# Mutating a nanobody against translation initiation factor IF-3

The target is translation initiation factor IF-3 from the Parcubacteria group: MNPKTKINHQIRAKELRVLTDTGENYGVLSLSEALAKAQELGLDLIEISPNAEPPVAKIMDYGKFQYQQSKKLKEAKSRAHVTETKSLQVKIGTSEHDLELKAKNASKWLKEGHRVKINLFLVGRSKYAEMDFKKERLGRVLTLISEEYKIAGEPVKSPKGLTIILERAAKK

The starting binder is a nanobody: DVQLVESGGGLVQPGGSLRLSCAASESFFSDKVMAWYRQGPGEQRELVAVILPSGFTLYADSVKGRFTISRDNAKNMVYLLMSNLRPEDTAVYYCNRNVRSPWGQGTQVTVSS

Structure prediction before any mutation:
């Protein structure tokens, strides 16, 4: 929604076209008349169309209005098609079995069209192991992934290790 | 059909050098991460080096500074230049793209001591 919806005494228009939540139309009222009407009903006066002539206001509970607007926004966002970046972690102690499971997950995410971020890093007391030893684990994961992929970025050094990003490759 | 052929192995003295080659079909090789593996007597096959399509390389600690993996994408070739060879480098060397792909026959490297 517009970042700031005006309600009640925040409204500056002199006249408003006033509607209720149930669809009743009170026609064009002065601001004081519109406020009085909202007060009689124990509700809020909400300026829903500030750019109309005259601006349009609705009489309803503001909390209900906010909830309805938040719900509409959430529904629109959930329909958006988004490629995500999925992360997986490879540590010095990762077993062959766990590397295979991670590679299987990476293959699934690539097939679904996601990017896969592989983090090779040290944990706990093992962080003093040589970085080059850890590179073998990255190489191992890369050879275990069965789905075809391309490298989206060269491996980059990070404070905790090495990161590489994979993308779905074109077929074949 | 044959998907890849390793070659270039042989008998060499300690401190010597060899260059291994892996010739692969285009469909096996194109845009793939490629790797060299080795299997010593009575040992499991181990990863030696990995090369990305871009040319970025990753090495096992045991060979870092002595071995160089490279690739020629136009010819579908992968190479392993081995320098300062030691008796413990004695193994059958294999090239592959991932562990689930068919393995070649490998090429024997023997470092006599």
């Amino acid at each position: 929604m517009n970042p700031k919806t005006k309600i009640n005494h925040q409204i500056r228009a002199k006249e408003l076209r006033v509607l209720t939540d149930t669809g009743e139309n009170y026609g064009v009222l002065s601001l004081s008349e519109a406020l009085a009407k909202a007060q009689e009903l124990g509700l809020d006066l909400i300026e829903i169309s500030p750019n109309a002539e005259p601006p349009v206001a609705k009489i309803m509970d503001y909390g209900k209005f906010q909830y309805q607007q938040s719900k509409k926004l959430k529904e629109a966002k959930s329909r958006a098609h988004v490629t995500e970046t999925k992360s997986l972690q490879v540590k010095i102690g990762t077993s062959e079995h766990d590397l295979e499971l991670k590679a299987k997950n990476a293959s699934k995410w690539l097939k679904e069209g996601h990017r896969v971020k592989i983090n090779l890093f040290l944990v706990g007391r093992s962080k003093y192991a040589e970085m080059d030893f850890k590179k073998e684990r990255l190489g191992r994961v890369l050879t275990l992934i069965s789905e075809e992929y391309k490298i989206a970025g060269e491996p980059v050094k990070s404070p905790k290790g090495l990161t590489i990003i994979l993308e779905r490759a074109a077929k074949k | 059909d044959v998907q890849l052929v390793e070659s270039g192995g042989g008998l060499v003295q300690p401190g010597g050098s060899l260059r291994l080659s892996c010739a692969a079909s285009e469909s096996f090789f194109s845009d793939k991460v490629m790797a060299w593996y080795r299997q010593g007597p009575g040992e499991q096959r181990e990863l030696v080096a990995v090369i990305l399509p871009s040319g970025f390389t990753l090495y096992a600690d045991s060979v870092k500074g002595r071995f160089t993996i490279s690739r020629d994408n136009a010819k579908n070739m992968v190479y392993l230049l081995m320098s300062n060879l030691r008796p413990e480098d004695t193994a059958v060397y294999y090239c592959n793209r991932n562990v689930r792909s068919p393995w070649g026959q490998g090429t024997q490297v023997t470092v006599s001591s």

The site combines a helical stretch of the target, around Asp132 to Leu144, with the loop and strand residues that follow, through Pro155. At the start, the nanobody's CDR2 loop lies against target Lys135, Gly139, Ile151 and Pro155. CDR1 meets target Tyr149, while CDR3 meets target Thr143 and Leu144.

All structures and binding changes here are computed predictions, with no measurement to confirm them. Numbering is sequential along each chain and follows no antibody scheme. Residues belong to the binder unless marked as the target's. Each round mutates the parent, the best design so far.

## Round 1: Pro53Ser

Pro53Ser is predicted to be harmful, so the starting design remains the parent. Pro53 in CDR2 only grazes target Ile151, yet the variant cannot be placed reliably. That contact explains little, though proline's rigidity may help shape the loop.

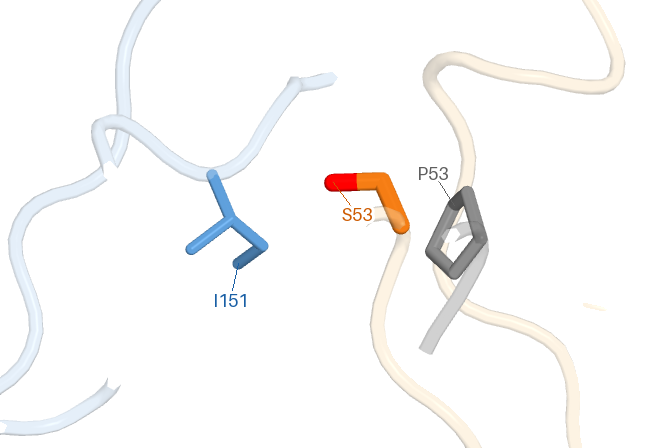
Pro53Ser beside target Ile151, with the old side chain gray, the new one orange and the target's residues blue. Each close-up shows one of several predicted models, with close polar atoms joined by dashes; the text follows the consensus of the predictions, so the two can differ.

## Round 2: Lys32Ala + Val33Glu + Phe56Ala

This combination underperforms in silico and is dropped. In the parent, Lys32 brushes target Glu148, Val33 rests on target Tyr149, and Phe56 covers target Pro155. The variant's position is uncertain. Removing a ring or putting charge into a nonpolar contact could each be costly.

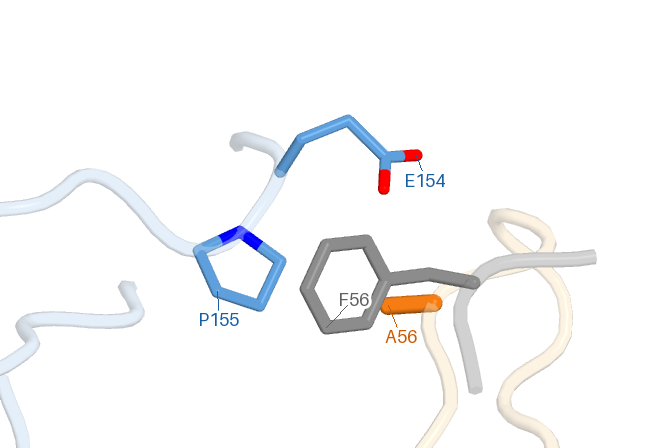
Phe56Ala near target Glu154 and Pro155, with the variant overlaid on the parent's pose.

## Round 3: Lys32Arg + Ser54Arg + Asn98Lys

Predicted affinity is higher with these mutations, and all are carried forward. Arg32 in CDR1 turns a marginal contact with target Glu148 into a salt bridge. Lys98 in CDR3 pairs with the same glutamate, keeps the contact with target Thr143 and reaches target Ser146. Arg54 lies against target Glu154, where serine made a hydrogen bond. Long, positive side chains plausibly suit these acidic residues, although no mutation can be credited alone.

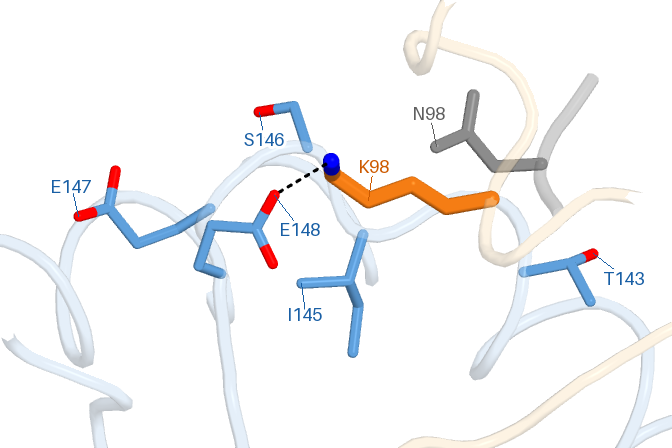
Asn98Lys with target Thr143, Ser146 and Glu148.

## Round 4: Leu52Asp + Arg54Lys + Lys98Tyr

Together, these are predicted to be very harmful, and the parent stays. No dependable complex emerges. Aspartate brings charge to where Leu52 meets nonpolar target Pro155 and Ile164, and tyrosine cannot reproduce the salt bridge from Lys98 to target Glu148. Either may matter more than Arg54Lys, which preserves charge.

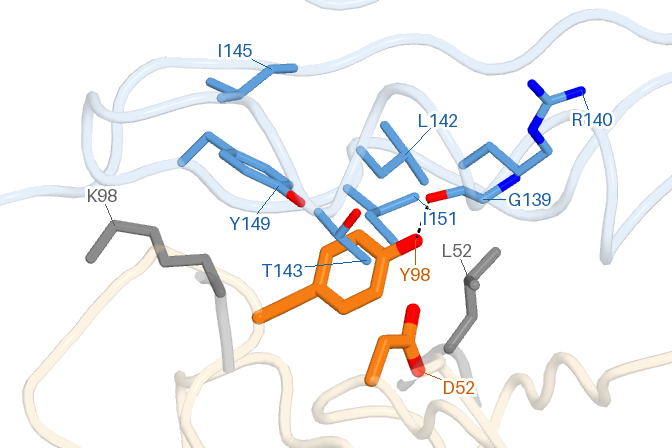
Lys98Tyr and Leu52Asp with target Leu142, Thr143, Tyr149 and Ile151.

## Round 5: Ala35Ile + Phe56Ile + Leu58Ile

The isoleucine variant underperforms in silico and is set aside. In the parent, Ala35 just reaches target Thr143, Phe56 contacts target Lys135 and Pro155, and Leu58 contacts target Lys135 and Leu138. Isoleucine branches close to the backbone and may fit poorly, but the new arrangement is too uncertain to tell.

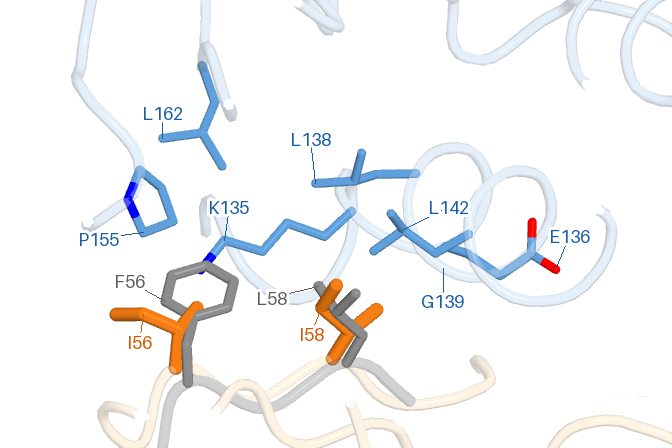
Leu58Ile and Phe56Ile near target Lys135, Leu138 and Pro155.

## Round 6: Arg97His

Arg97His is predicted to be harmless but offers no clear gain, so Arg97 stays. This CDR3 position gives up its salt bridge to target Glu148 for a faint contact with target Thr143, while Tyr37 gains a hydrogen bond to that threonine. The bridge may be dispensable because Arg32 and Lys98 also engage the glutamate.

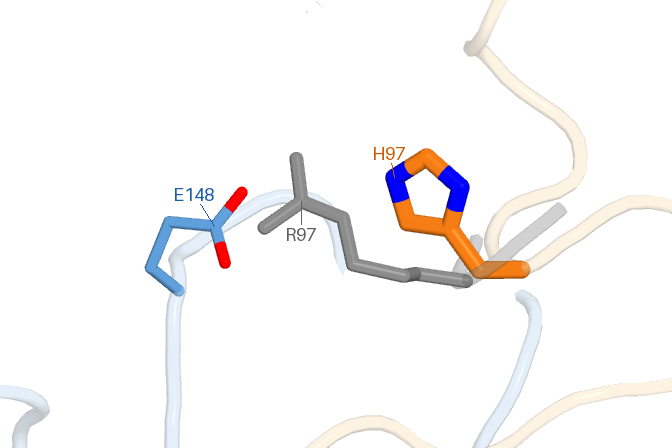
Arg97His and target Glu148.

## Round 7: Phe56Tyr

Phe56Tyr outperforms the parent in silico and is kept. The CDR2 ring still covers target Pro155, and the residue now forms a hydrogen bond with target Lys135. The likely benefit is a polar group added without sacrificing aromatic packing.

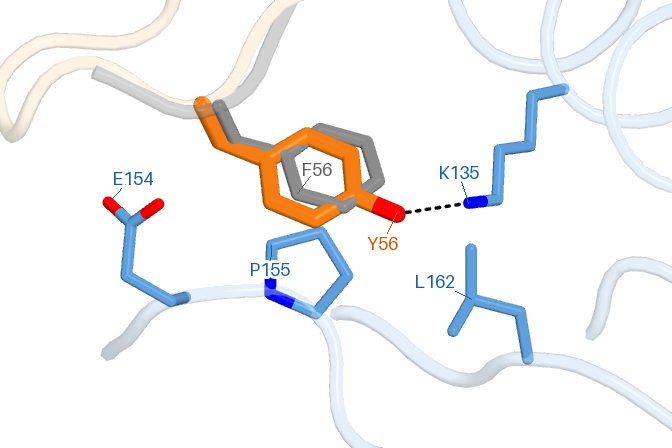
Phe56Tyr among target Lys135, Glu154, Pro155 and Leu162.

## Round 8: Asp31Tyr + Leu52Thr + Arg97Asn

Predicted affinity is much lower for this set, which is discarded. The variant has no trustworthy placement. In the parent, Asp31 skims target Tyr149 and Lys150, Leu52 sits against target Ile151 and Pro155, and Arg97 pairs with target Glu148. Since losing that pairing was tolerated earlier, suspicion falls on the smaller, polar Thr52, though the other mutations may contribute.

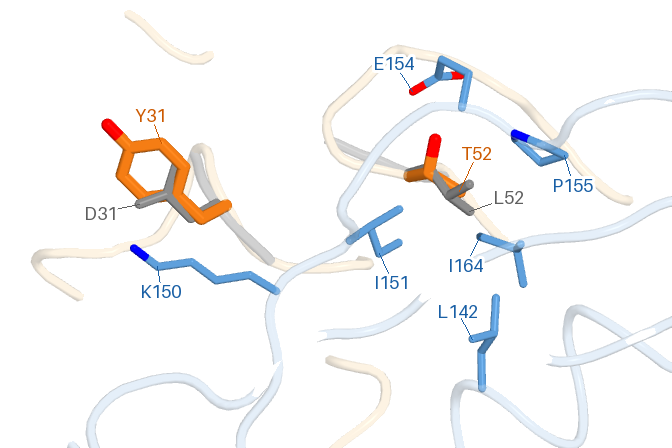
Asp31Tyr and Leu52Thr overlaid on the parent's pose, near target Lys150, Ile151 and Pro155.

## Round 9: Val33Ile

Val33Ile is predicted to be helpful and joins the parent. Valine contacts target Tyr149 and Ile151 on the strand. Isoleucine keeps the former and trades the latter for target Leu142 and Thr143 on the helix, suggesting that its extra carbon fills space between helix and strand. Elsewhere, Arg54 gains a salt bridge to target Glu154.

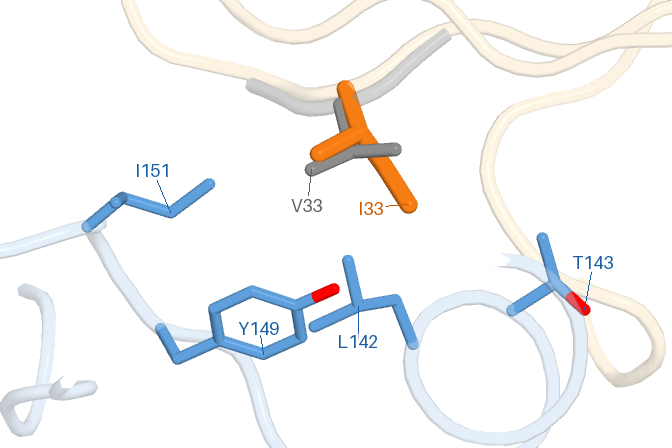
Val33Ile among target Leu142, Thr143, Tyr149 and Ile151.

## Round 10: Arg54His + Leu58His + Tyr59His

With these histidines, predicted affinity is lower, and none is retained. His54 hydrogen-bonds to the backbone of target Gly153 but lacks arginine's salt bridge. His58 leaves target Leu138 for target Glu136, which position 59 stops brushing. The binder shifts, and Leu52 loses target Pro155. The new contacts apparently fail to replace the old ones.

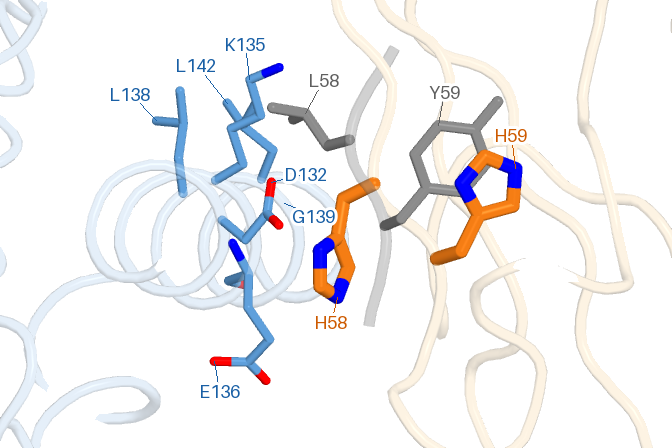
Leu58His and Tyr59His near target Lys135, Glu136 and Leu138.

## Round 11: Leu52Ile

Leu52Ile underperforms in silico, so leucine stays. Firm packing against target Ile151 and Pro155 gives way to glancing contacts with target Leu142, Pro155 and Ile164. The side chains are equal in size, so the position of the branch probably matters. A new backbone hydrogen bond between Asp31 and target Ile151 does not appear to compensate.

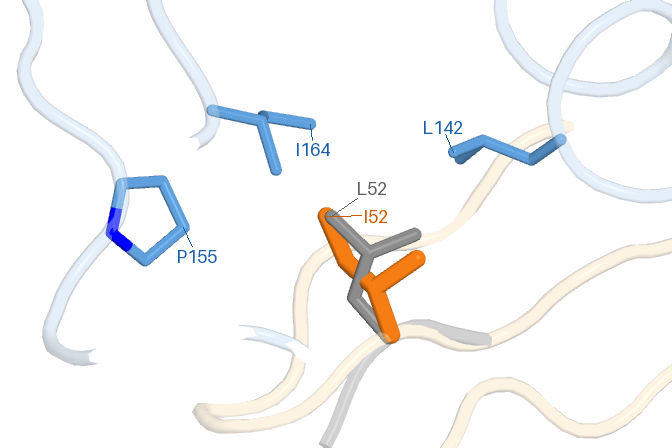
Leu52Ile near target Leu142, Pro155 and Ile164, with the parent overlaid on the new pose.

## Round 12: Tyr56Lys + Leu58Phe + Arg97Leu

This trio is predicted to be harmful, leaving the parent unchanged. Lys56 replaces ring packing on target Pro155 with a positive charge close to target Lys135. Phe58 keeps leucine's contacts and adds target Gly139, while Leu97 loses the bridge to target Glu148. Repulsion at position 56 is a plausible cause, but it is not tested alone.

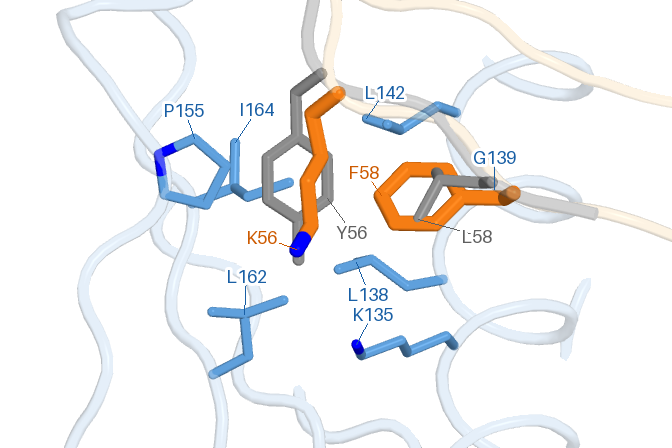
Leu58Phe and Tyr56Lys with target Lys135, Leu138, Gly139 and Pro155.

## Round 13: Arg54Asp + Leu58Gln + Tyr59Trp

Predicted affinity is about the same with these mutations, and the parent is retained. Asp54 loses the salt bridge to target Glu154, Gln58 scarcely reaches target Lys135, and Leu52 and Tyr56 leave target Pro155 as the binder moves. Trp59, however, spreads across target Lys135, Glu136, Leu138 and Gly139, where tyrosine made little contact. Gains and losses may cancel.

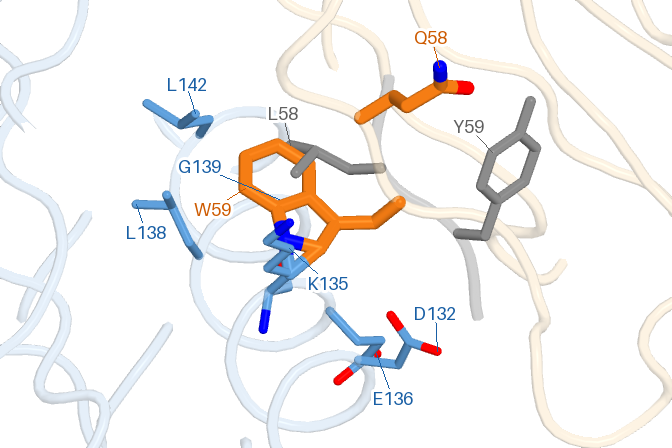
Tyr59Trp and Leu58Gln with target Lys135, Glu136, Leu138 and Gly139.

## Round 14: Val50Ala

Val50Ala lowers predicted affinity and is rejected. Val50 in CDR2 lies against target Gly139, whereas alanine makes no lasting contact. The salt bridge from Arg54 to target Glu154 also disappears. Because glycine has no side chain, the binder probably must supply the bulk here.

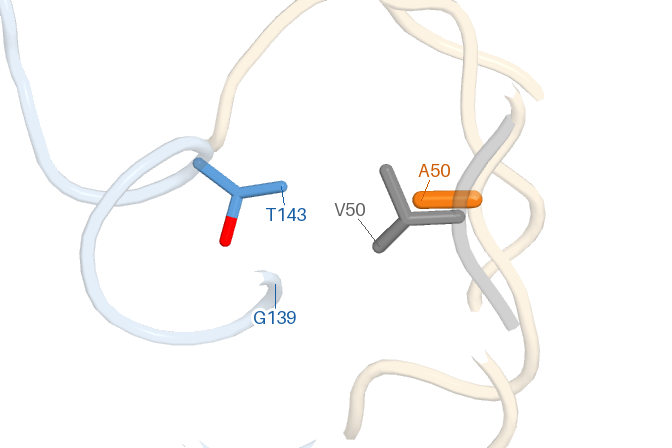
Val50Ala opposite target Gly139 and Thr143.

## Round 15: Leu52Val

Leu52Val underperforms by a wide margin in silico and is not kept. The shorter side chain holds on to target Ile151 but loses target Pro155, and contacts gained elsewhere do not rescue the design. Taken with Leu52Ile, this suggests that both leucine's reach and its shape count.

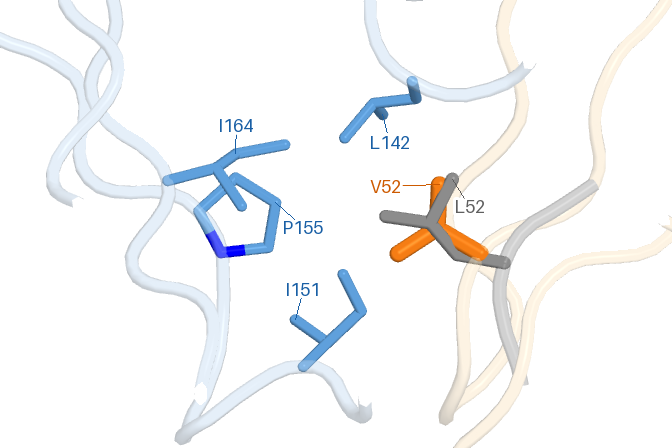
Leu52Val among target Leu142, Ile151, Pro155 and Ile164.

## Round 16: Ala35Leu + Arg54Tyr + Tyr56Met

These mutations are predicted to be strongly harmful as a group, so the parent stands. Leu35, like alanine, only grazes target Thr143. Tyr54 and Met56 each touch more of the target, but the salt bridge to target Glu154 is gone. As the binder shifts, Tyr37, Leu47 and Val50 lose target Thr143, Arg140 and Gly139, respectively. Local gains seem to be outweighed by poorer seating on the helix.

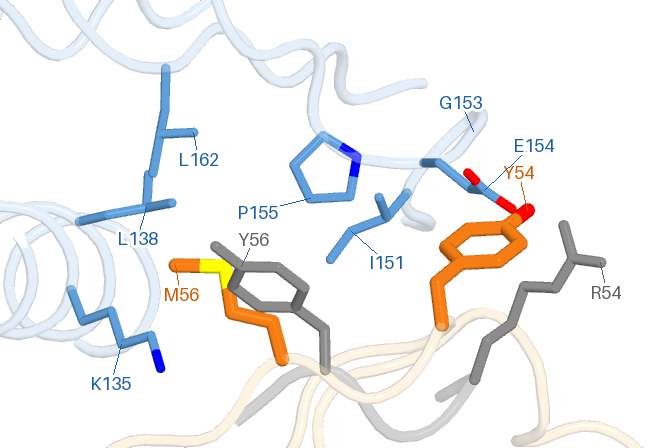
Tyr56Met and Arg54Tyr near target Lys135, Leu138, Glu154 and Pro155.

## Round 17: Ile33Trp

Predicted affinity is far lower with Ile33Trp, and isoleucine remains. Ile33 fits against target Leu142, Thr143 and Tyr149, whereas the tryptophan variant finds no convincing position. Its double ring is probably too large for that space.

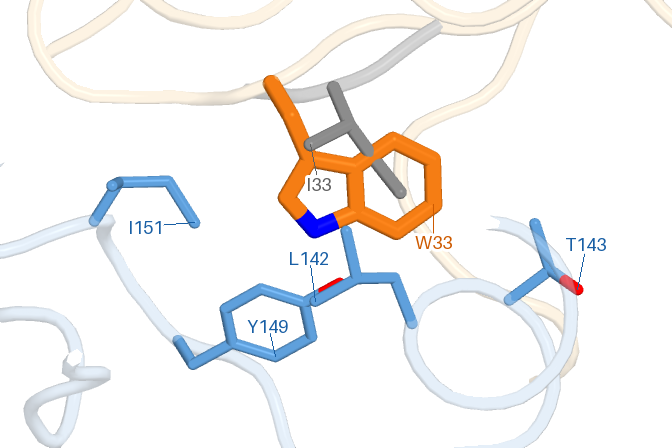
Ile33Trp with target Leu142, Thr143, Tyr149 and Ile151.

## Round 18: Leu58Phe + Arg97Pro + Arg100Ser

This combination outperforms the parent in silico and is adopted. Phe58 keeps target Lys135 and Leu138 and extends to target Gly139 and Leu142. Pro97 gives up the bridge to target Glu148 and lightly touches target Thr143. Ser100 settles against target Ser146, which arginine only brushed. Broader helix packing is an attractive explanation, but Leu58Phe also appears in the losing design of round 12, so the accompanying mutations matter.

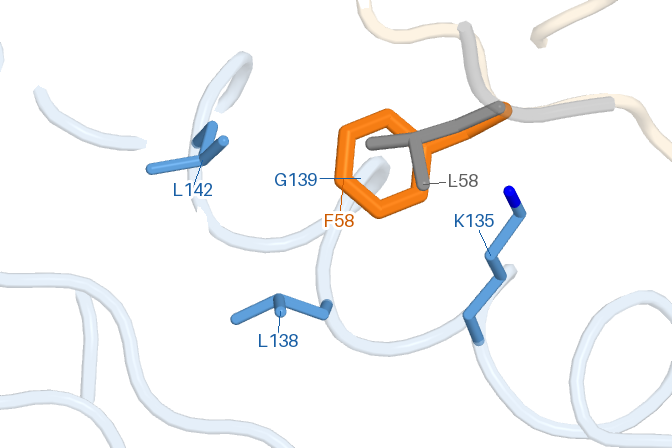
Leu58Phe with target Lys135, Leu138, Gly139 and Leu142.

## The resulting design

The best design carries Lys32Arg + Val33Ile + Ser54Arg + Phe56Tyr + Leu58Phe + Arg97Pro + Asn98Lys + Arg100Ser, and its predicted affinity is much higher than that of the start.

Its sequence is: DVQLVESGGGLVQPGGSLRLSCAASESFFSDRIMAWYRQGPGEQRELVAVILPRGYTFYADSVKGRFTISRDNAKNMVYLLMSNLRPEDTAVYYCNPKVSSPWGQGTQVTVSS

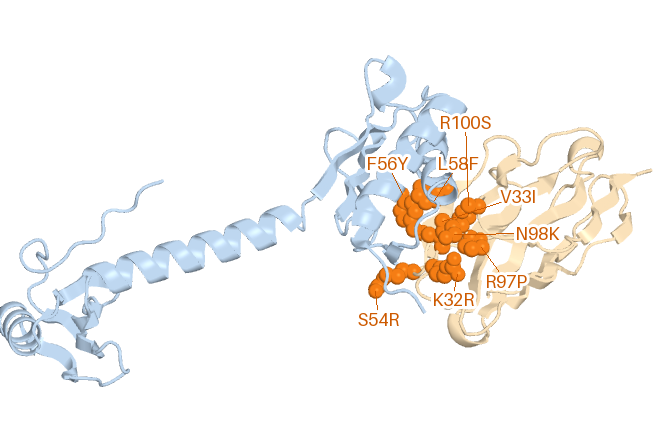
The whole complex, with the target pale blue, the binder pale orange and the mutated side chains as orange spheres.

## What this target wants

The predictions favor a closely fitted nonpolar center: isoleucine at 33 against target Leu142 and Thr143, valine at 50 over target Gly139, and leucine at 52 against target Ile151 and Pro155. Single mutations support each choice, as they do tyrosine at 56 beside target Lys135 and Pro155. Phenylalanine at 58 covers the helix, though it is favored only in combination.

Around this center, the modelled preference is for positive side chains facing acids, with Arg32 and Lys98 at target Glu148 and Arg54 at target Glu154. These arrive as a group, and other changes can apparently offset the loss of Arg54. Position 97 needs no charge. Leu47, Lys64 and Val99 also contact the helix, but their preferences are untested.

The predictions argue against shrinking 50 or 52, moving the branch at 52, overfilling 33 and replacing Pro53 with serine. With less certainty, they also disfavor charged or polar residues at 33 and 52, and a positive charge at 56 next to target Lys135.